Researcher: The binder covers a mostly helical surface, part hydrophobic and part polar or charged, on a DUF4404 family protein from Alphaproteobacteria.

The target is: MDRIELLAAINLLAQRLDHQPDDLHEVHFKVKELLDELRATGMPLPDDLVEFEKKLDQRVEGEPE

The starting antibody Fv is: VH: QVQLVQSGAEVKKPGASVKVSCKASGYTFTYLKTHWVRQAPGQGLEWMGYILPEFDMTKYNEKFKGKATMTSDTSASTAYMELSSLRSDDTAVYYCARTLIFSPYLDYWGQGTTVTVSS VL: DIVMTQSPSTLSASVGDRVTITCKASQSIGRAVAWYQQKPGKAPKLLISDGKILHSGVPSRFSGSGSGTEFTLTISSLQPDDFATYFCQQHLSLPLTFGQGTKLEIK

In silico complex, binder last:
Amino acid sequence: MDRIELLAAINLLAQRLDHQPDDLHEVHFKVKELLDELRATGMPLPDDLVEFEKKLDQRVEGEPE
Amino acid sequence: QVQLVQSGAEVKKPGASVKVSCKASGYTFTYLKTHWVRQAPGQGLEWMGYILPEFDMTKYNEKFKGKATMTSDTSASTAYMELSSLRSDDTAVYYCARTLIFSPYLDYWGQGTTVTVSS
Amino acid sequence: DIVMTQSPSTLSASVGDRVTITCKASQSIGRAVAWYQQKPGKAPKLLISDGKILHSGVPSRFSGSGSGTEFTLTISSLQPDDFATYFCQQHLSLPLTFGQGTKLEIK
């Protein structure tokens, strides 16, 4: 719910890909939901979080379901 | 257990370069950020930047662009920082430390590598 | 860059004392502050994240508080092992920045 909890949830999802690379599309969907919730708080996103989102989007484009 | 082990102390002359290593164990190195923090003698802590290998992300504190180059060897779970064109005011202890991708605290630190630059 | 300013620079206290170290941020950072302990010749050690969350293994006598621009680290009953230098660090934005440190000395 708060910014710190949202960032922690995104971190856990990102780490999940190391152990479960086949979960890429599920992780991507959940990360996007958490990012939308984070944006809705009205606080600016960190620049490196924006870059991470782009990198994750690029990875999903390269991996068919 | 999480551990970061850094390379040994270095003594260099002005104009030389140095490459410090930071070997990670006990966690998946590529999915976490490895940060570099310096501490000049008797001084506080300065953040230099991080590398996040899995997502091809590297960020530098503007103060250290051109001075520091951060790389990694993922097969060896090792981060590197090279300092170029060394000057006496680059004399410091250099720490590596990790964070989660967006968790903001440096929860485990290497033991530090002392770099001494003297004529 | 967000500037973190600690006070005091040096603090003398006795075992058993309650001590408080203050950190001010140059702009609002919410709860995005961490606290570190550093002993001579050693790497810093994380004590508190997100303003008040104790890192694993940190004694409960350590607590953090504050929000916005002012933050405190409190040690409720000072122990001999607590004499060290303490740093705050903001983690809202890059570059990450640290306070200049507070040296806690035995009185």
């Amino acid at each position: 719910m708060d910014r710190i909890e949202l960032l922690a949830a995104i971190n856990l999802l990102a780490q999940r890909l190391d152990h479960q690379p086949d979960d890429l599309h599920e992780v991507h969907f959940k990360v996007k939901e958490l990012l939308d919730e984070l944006r809705a708080t009205g606080m600016p996103l960190p620049d490196d979080l924006v870059e991470f989102e782009k990198k994750l989007d690029q990875r999903v484009e390269g991996e068919p379901e | 257990q999480v551990q970061l082990v850094q390379s040994g102390a270095e003594v260099k002359k002005p104009g030389a370069s140095v490459k410090v290593s930071c070997k990670a164990s006990g966690y998946t190195f590529t999915y976490l950020k490895t940060h570099w923090v310096r501490q000049a003698p008797g001084q506080g802590l300065e953040w230099m930047g991080y590398i996040l290998p899995e997502f091809d992300m590297t960020k530098y504190n503007e103060k250290f662009k051109g001075k520091a180059t951060m790389t990694s060897d993922t097969s060896a779970s090792t981060a590197y920082m090279e300092l170029s064109s060394l000057r006496s005011d680059d004399t410091a202890v250099y720490y590596c430390a990790r964070t989660l991708i967006f968790s903001p605290y440096l929860d485990y630190w290497g033991q530090g590598t002392t770099v001494t630059v003297s004529s | 860059d967000i500037v973190m300013t600690q006070s005091p620079s040096t603090l003398s206290a006795s075992v058993g004392d309650r001590v408080t170290i203050t950190c001010k941020a140059s702009q609002s950072i919410g709860r995005a502050v961490a606290w570190y302990q550093q002993k001579p010749g050693k790497a810093p050690k994380l004590l508190i994240s997100d303003g008040k969350i104790l890192h694993s293994g940190v004694p409960s006598r350590f607590s953090g508080s504050g929000s916005g621009t002012e933050f405190t680290l409190t040690i409720s009953s000072l122990q001999p092992d607590d004499f060290a230098t303490y740093f705050c660090q903001q983690h809202l934005s890059l570059p990450l920045t640290f306070g200049q440190g507070t040296k806690l000395e035995i009185k």

Modeller: Numbering runs sequentially along each chain, without an antibody scheme. All structures and binding effects here are a prediction model's presumably reasonable guesses, not measurements. Each trial alters the parent sequence, the best design so far.

Researcher: Does heavy-chain Tyr50Arg/Ile101Gln/Phe102Tyr reduce binding?

Modeller: Yes, it reduces predicted binding. In the parent sequence, heavy-chain Tyr50 hydrogen-bonds to target Asp48, while CDR-H3 Ile101 and Phe102 cover a hydrophobic patch including target Ile10, Ala14, Leu49 and Phe52. Added polarity may suit that patch poorly, but the variant has no reliable placement.

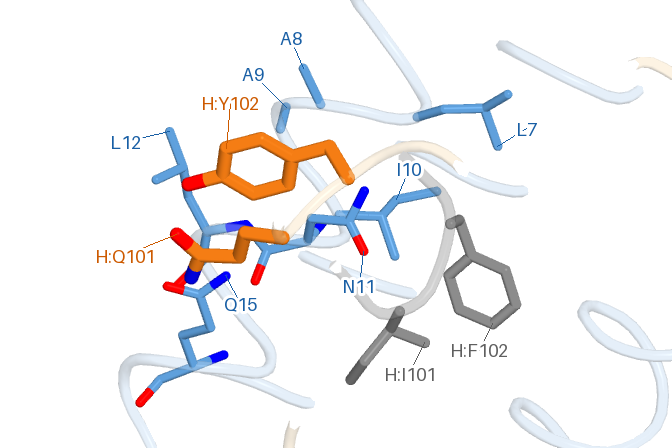
Heavy-chain Ile101Gln/Phe102Tyr overlaid on the parent pose near target Leu7, Ile10 and Asn11, with old side chains gray, new ones orange and target residues blue. The close-ups each come from a single predicted structure, whose polar contacts are dashed; the description keeps to bonds found in a majority of the models.

Researcher: Would heavy-chain Ser103His disrupt binding?

Modeller: No, modelled binding looks undisturbed. This CDR-H3 serine grazes target Asn11, whereas histidine rests against target Ile4 and Leu7 and hydrogen-bonds to the Ala8 backbone. The added contacts bring no clear benefit, so serine stays.

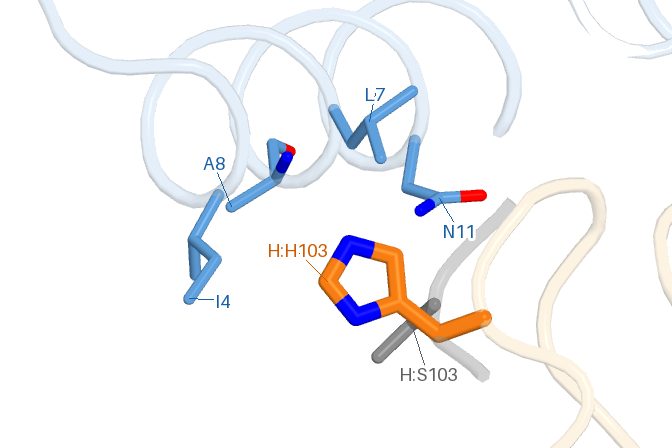
Heavy-chain Ser103His beside target Ile4, Leu7, Ala8 and Asn11.

Researcher: Is heavy-chain Tyr31Lys/Ile101Phe/Phe102Leu likely to gain or lose affinity?

Modeller: It is predicted to lose affinity. It replaces the CDR-H1 ring lying against target Leu17 and Asp18 and reshapes the hydrophobic CDR-H3 tip. The new contacts are uncertain, and no single substitution can be blamed.

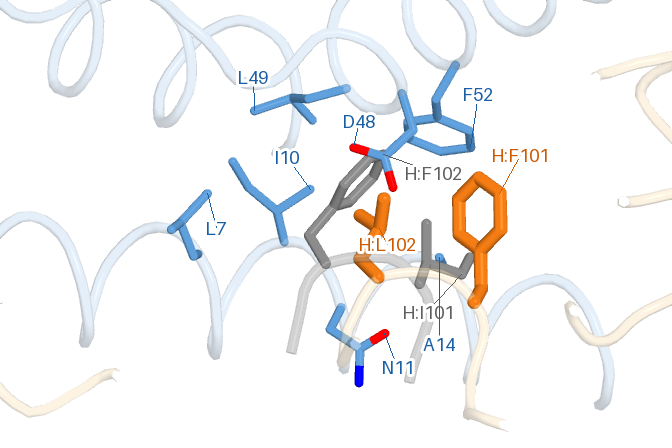
Heavy-chain Ile101Phe/Phe102Leu near target Ile10, Ala14, Leu49 and Phe52.

Researcher: Can you tell me whether heavy-chain Lys33Ala/Ile101Phe with light-chain Leu94Ser improves or worsens binding?

Modeller: It worsens predicted binding. Target Asp48 normally forms a salt bridge with heavy-chain Lys33 and touches light-chain Leu94. Losing that support could matter, as could the bulkier CDR-H3, but the pose is too uncertain to say.

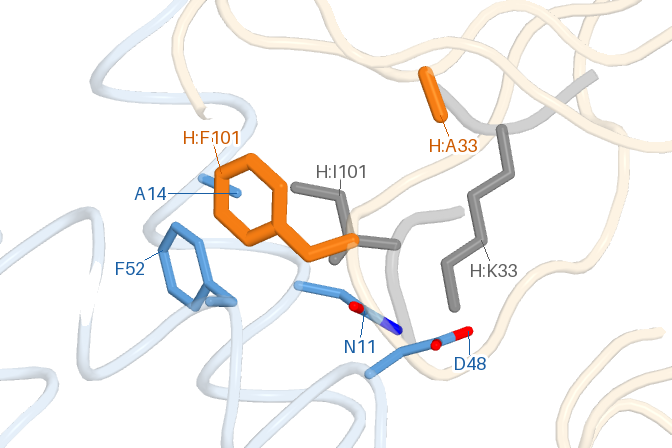
Heavy-chain Lys33Ala/Ile101Phe with target Asn11, Ala14, Asp48 and Phe52.

Researcher: Does heavy-chain Phe55Val reduce binding?

Modeller: Yes, computed binding falls. This CDR-H2 ring lies against target Phe52, Lys55 and Arg59. Valine is probably too short to span them, though its contacts are unresolved.

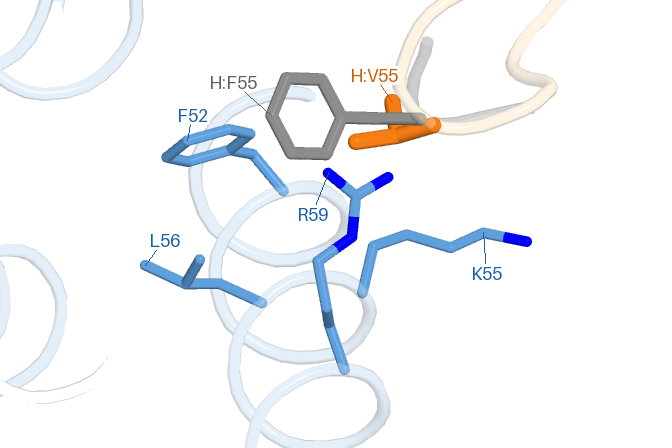
Heavy-chain Phe55Val overlaid on the parent pose beside target Phe52, Lys55 and Arg59.

Researcher: Would heavy-chain Leu32Gln disrupt binding?

Modeller: No, binding is predicted to be undisturbed. Neither side chain at this CDR-H1 position consistently touches the target, which may explain the tolerance. Leucine stays.

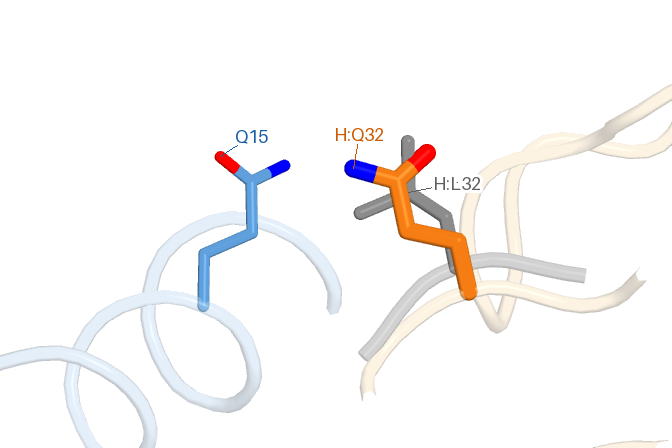
Heavy-chain Leu32Gln near target Gln15.

Researcher: Assess whether heavy-chain Phe55Tyr is likely to gain or lose affinity.

Modeller: It is expected to lose affinity. Tyrosine only adds a hydroxyl to the ring facing target Phe52, Lys55 and Arg59, yet no dependable pose emerges. Together with valine, this suggests a site sensitive to both size and polarity.

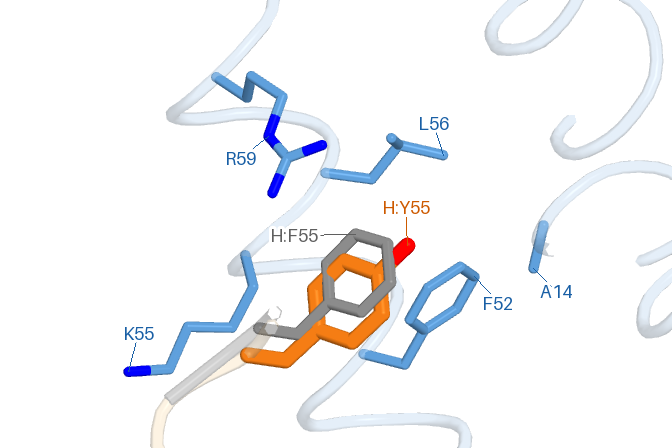
Heavy-chain Phe55Tyr among target Phe52, Lys55, Leu56 and Arg59.

Researcher: Does heavy-chain Ser103Leu improve or worsen binding?

Modeller: It greatly improves predicted binding and enters the parent sequence. Where serine only brushes target Asn11, leucine settles against target Leu7 and Ala8. Histidine also reaches these residues without benefit, so the gain plausibly reflects leucine's shape and nonpolar character.

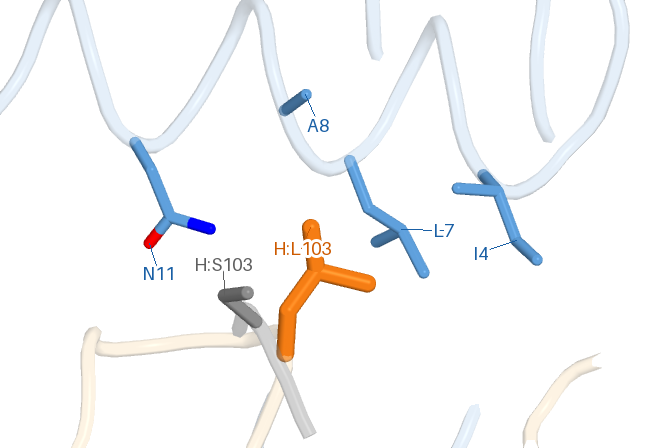
Heavy-chain Ser103Leu beside target Ile4, Leu7, Ala8 and Asn11.

Researcher: Does heavy-chain Leu100Gln with light-chain Gly30Asp/Leu94Lys reduce binding?

Modeller: No, it increases predicted binding, and all three carry forward. Heavy-chain Gln100 keeps leucine's contact with target Asn11 and adds hydrogen bonds to Asn11 and Gln15. Light-chain Lys94, in CDR-L3, replaces simple packing against target Asp48 with a salt bridge, while light-chain Asp30, like the glycine, makes no lasting contact. Meanwhile, heavy-chain Leu103 shifts from target Leu7 to Asn11. Better polar pairing may explain the gain, but no substitution is isolated.

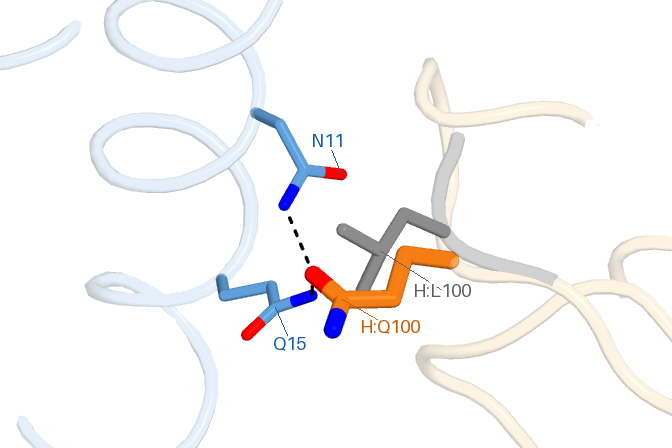
Heavy-chain Leu100Gln with target Asn11 and Gln15.

Researcher: Would heavy-chain Phe102Leu alone disrupt binding?

Modeller: No, it enhances modelled binding and is kept. Leucine preserves the packing against target Ile10, Asn11, Leu49 and Phe52, and the backbone hydrogen bond to Asn11. Neighbouring heavy-chain Ile101 gains contacts with target Gln15 and Phe52, although heavy-chain Gln100 loses its bond to Gln15. The smaller side chain may let the loop seat better. The earlier loss involving this substitution probably reflects its companions or the different parent sequence.

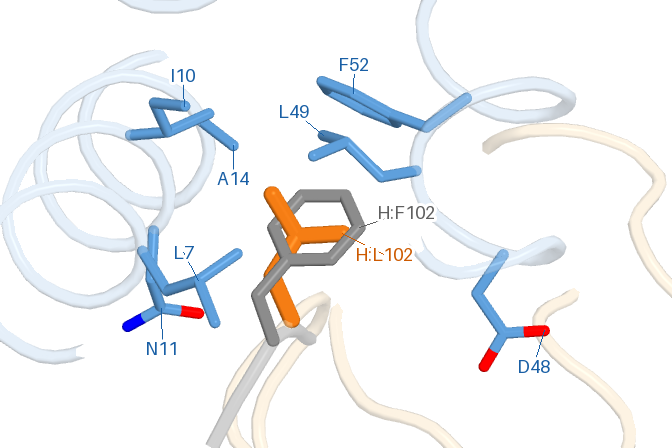
Heavy-chain Phe102Leu among target Ile10, Asn11, Leu49 and Phe52.

Researcher: Is heavy-chain Glu54Lys likely to gain or lose affinity?

Modeller: A large loss is predicted. This CDR-H2 glutamate forms a salt bridge with target Arg59. Lysine keeps the backbone hydrogen bond but brings positive charges together, presumably causing repulsion. The bridge from heavy-chain Asp56 to target Lys55 also disappears.

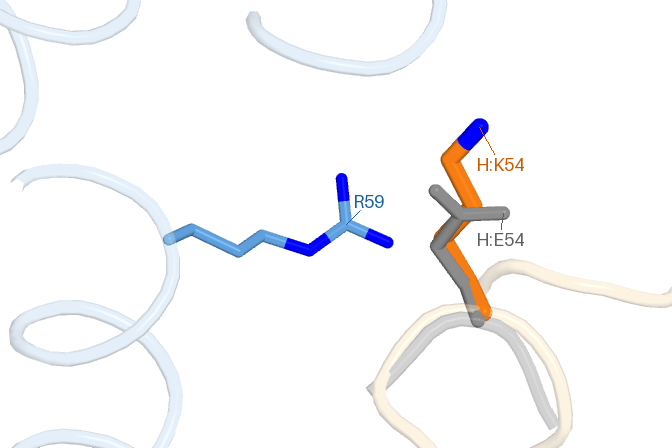
Heavy-chain Glu54Lys beside target Arg59.

Researcher: Can you tell me whether heavy-chain Tyr31Gly/Ile101Phe/Leu102Ile improves or worsens binding?

Modeller: It sharply worsens predicted binding. Glycine gives up tyrosine's hold on target Leu17 and Asp18. Heavy-chain Phe101 lacks isoleucine's contacts with target Gln15, and heavy-chain Ile102 reaches target Leu7 but leaves Ile10 and Phe52. Any of these could contribute.

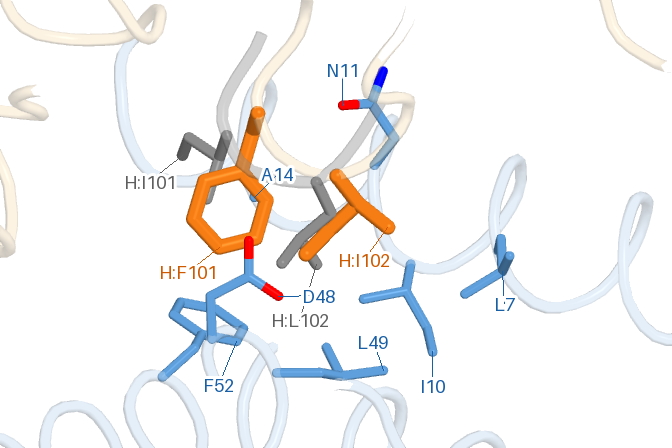
Heavy-chain Ile101Phe/Leu102Ile near target Leu7, Ile10, Asn11 and Phe52.

Researcher: Does heavy-chain Tyr50Glu/Met57Tyr/Leu102Tyr reduce binding?

Modeller: Yes, computed binding drops steeply. In the parent sequence, heavy-chain Tyr50 bonds to target Asp48, and heavy-chain Met57 lies across target Asp48, Glu51, Phe52 and Lys55. Glutamate could repel Asp48 and the new tyrosines could crowd the interface, but without a trustworthy pose that is conjecture.

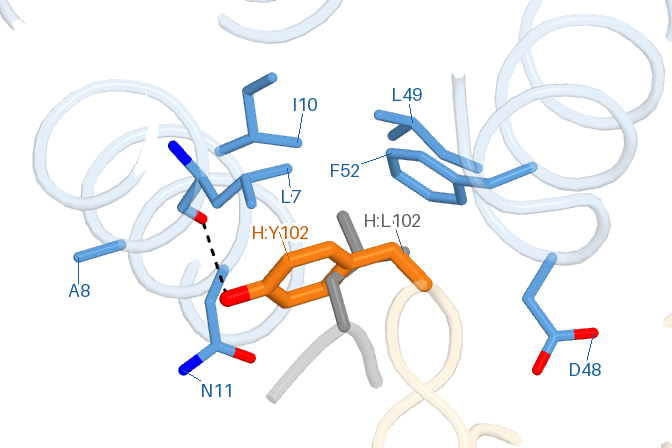
Heavy-chain Leu102Tyr among target Ile10, Asp48, Leu49 and Phe52.

Researcher: Would light-chain Ser93Asp disrupt binding?

Modeller: No, predicted binding looks undisturbed. This CDR-L3 position has no persistent target contact before or after, and the substitution is not kept.

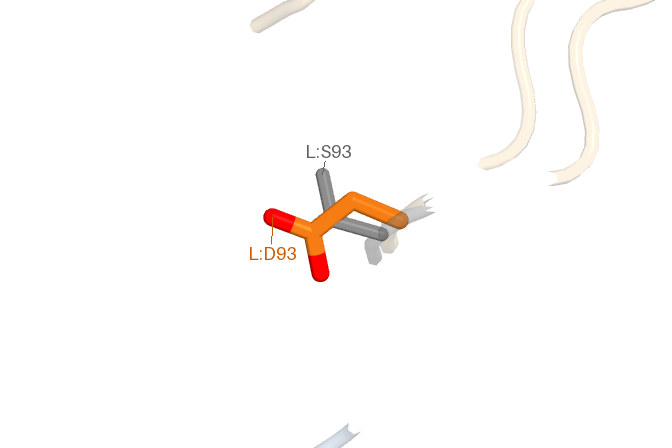
Light-chain Ser93Asp, with no target residue close enough to draw.

Researcher: Assess whether heavy-chain Tyr31Gly alone is likely to gain or lose affinity.

Modeller: It is expected to lose a great deal. Tyrosine covers target Leu17 and Asp18 and hydrogen-bonds to the Leu17 backbone, whereas glycine scarcely reaches Asp18. Heavy-chain Thr28 also lets go of target Asp18, and heavy-chain Glu54 ends up near that like charge. This substitution could thus account for the loss in the triple containing it, without clearing its companions.

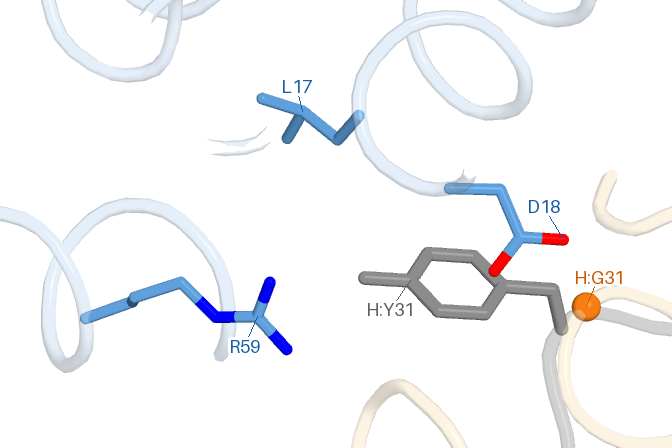
Heavy-chain Tyr31Gly with target Leu17, Asp18 and Arg59.

Researcher: Does light-chain Arg31Trp improve or worsen binding?

Modeller: It worsens modelled binding. This CDR-L1 arginine pairs with target Asp2 and touches Ile4. Tryptophan leans on target Arg3 and Ile4, which apparently does not repay the lost salt bridge.

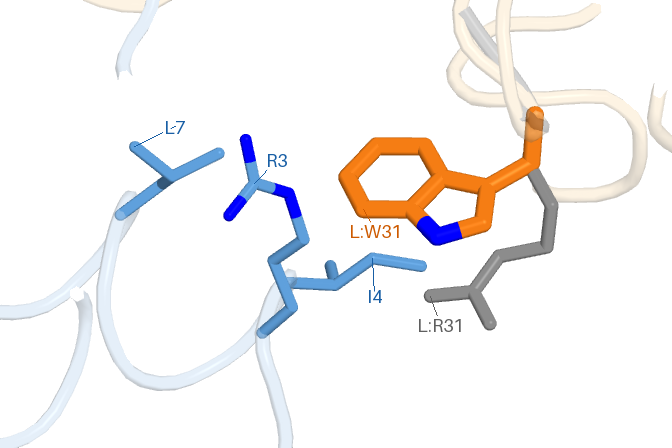
Light-chain Arg31Trp near target Arg3, Ile4 and Leu7, with the old binder overlaid on the new pose.

Researcher: Does light-chain Leu92Asn reduce binding?

Modeller: No, predicted binding holds. This CDR-L3 leucine only skims target Arg3, so little seems lost when asparagine makes no stable contact. The parent sequence stays.

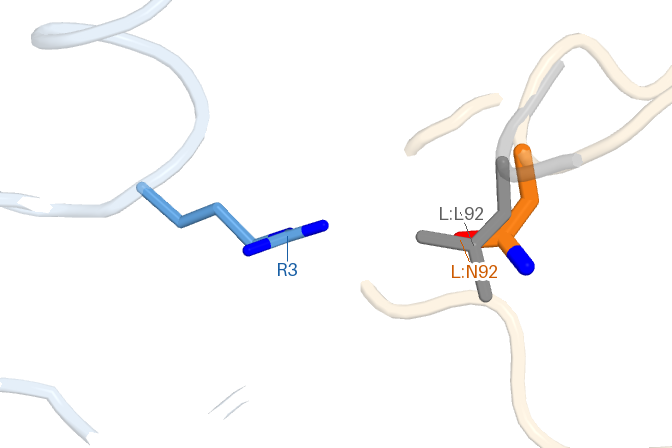
Light-chain Leu92Asn near target Arg3.

Researcher: Would heavy-chain Tyr50Asn/Asp56Gln/Gln100Asn disrupt binding?

Modeller: Yes, predicted binding is severely disrupted. The original side chains bond to target Asp48, Lys55 and Asn11, respectively. The shorter asparagines may not reach, and neutral glutamine cannot form a salt bridge, but the variant's placement is unclear and the effects cannot be separated.

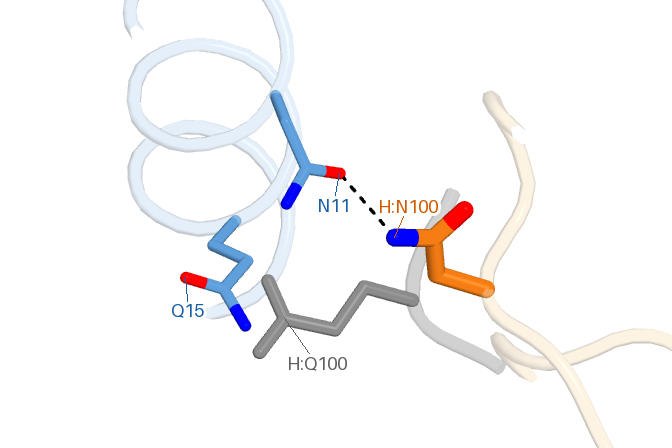
Heavy-chain Gln100Asn with target Asn11 and Gln15.

Researcher: Which design comes out best overall?

Modeller: The one carrying heavy-chain Leu100Gln/Phe102Leu/Ser103Leu and light-chain Gly30Asp/Leu94Lys. It is predicted to bind far better than the start, with a confidently modelled interface.

Its sequence is: VH: QVQLVQSGAEVKKPGASVKVSCKASGYTFTYLKTHWVRQAPGQGLEWMGYILPEFDMTKYNEKFKGKATMTSDTSASTAYMELSSLRSDDTAVYYCARTQILLPYLDYWGQGTTVTVSS VL: DIVMTQSPSTLSASVGDRVTITCKASQSIDRAVAWYQQKPGKAPKLLISDGKILHSGVPSRFSGSGSGTEFTLTISSLQPDDFATYFCQQHLSKPLTFGQGTKLEIK

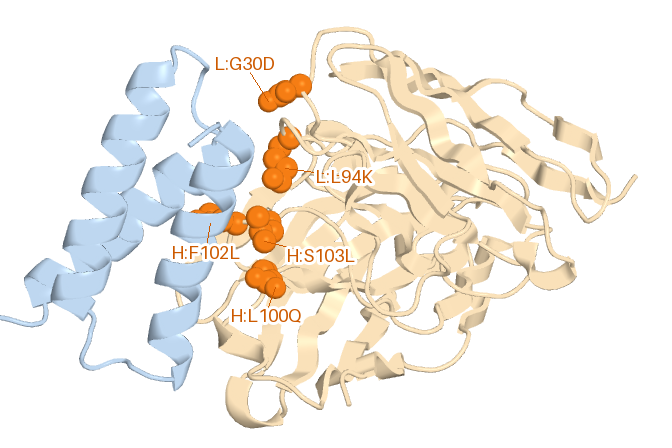
The whole final complex, with the target pale blue, the binder pale orange and side chains that differ from the start as orange spheres.

Researcher: What does this target want from a binder?

Modeller: The predictions favor an aliphatic CDR-H3 tip: heavy-chain Ile101 and Leu102 over target Ile10, Ala14, Leu49 and Phe52, with heavy-chain Leu103 and the hydrogen-bonding Gln100 beside target Asn11. They also favor aromatic rings nearby, with heavy-chain Tyr31 on target Leu17 and Asp18, and heavy-chain Phe55 on target Phe52.

Around that core, they favor complementary charges: heavy-chain Glu54 for target Arg59, and light-chain Arg31 for target Asp2. Heavy-chain Asp56 pairs with target Lys55, and heavy-chain Lys33 and Tyr50 join light-chain Lys94 around target Asp48, though these positions change only in combined trials.

The changes to avoid, by these predictions, are stripping the ring from heavy-chain Tyr31, shrinking or hydroxylating heavy-chain Phe55, placing positive charge beside target Arg59, and trading the salt bridge to target Asp2 for bulk.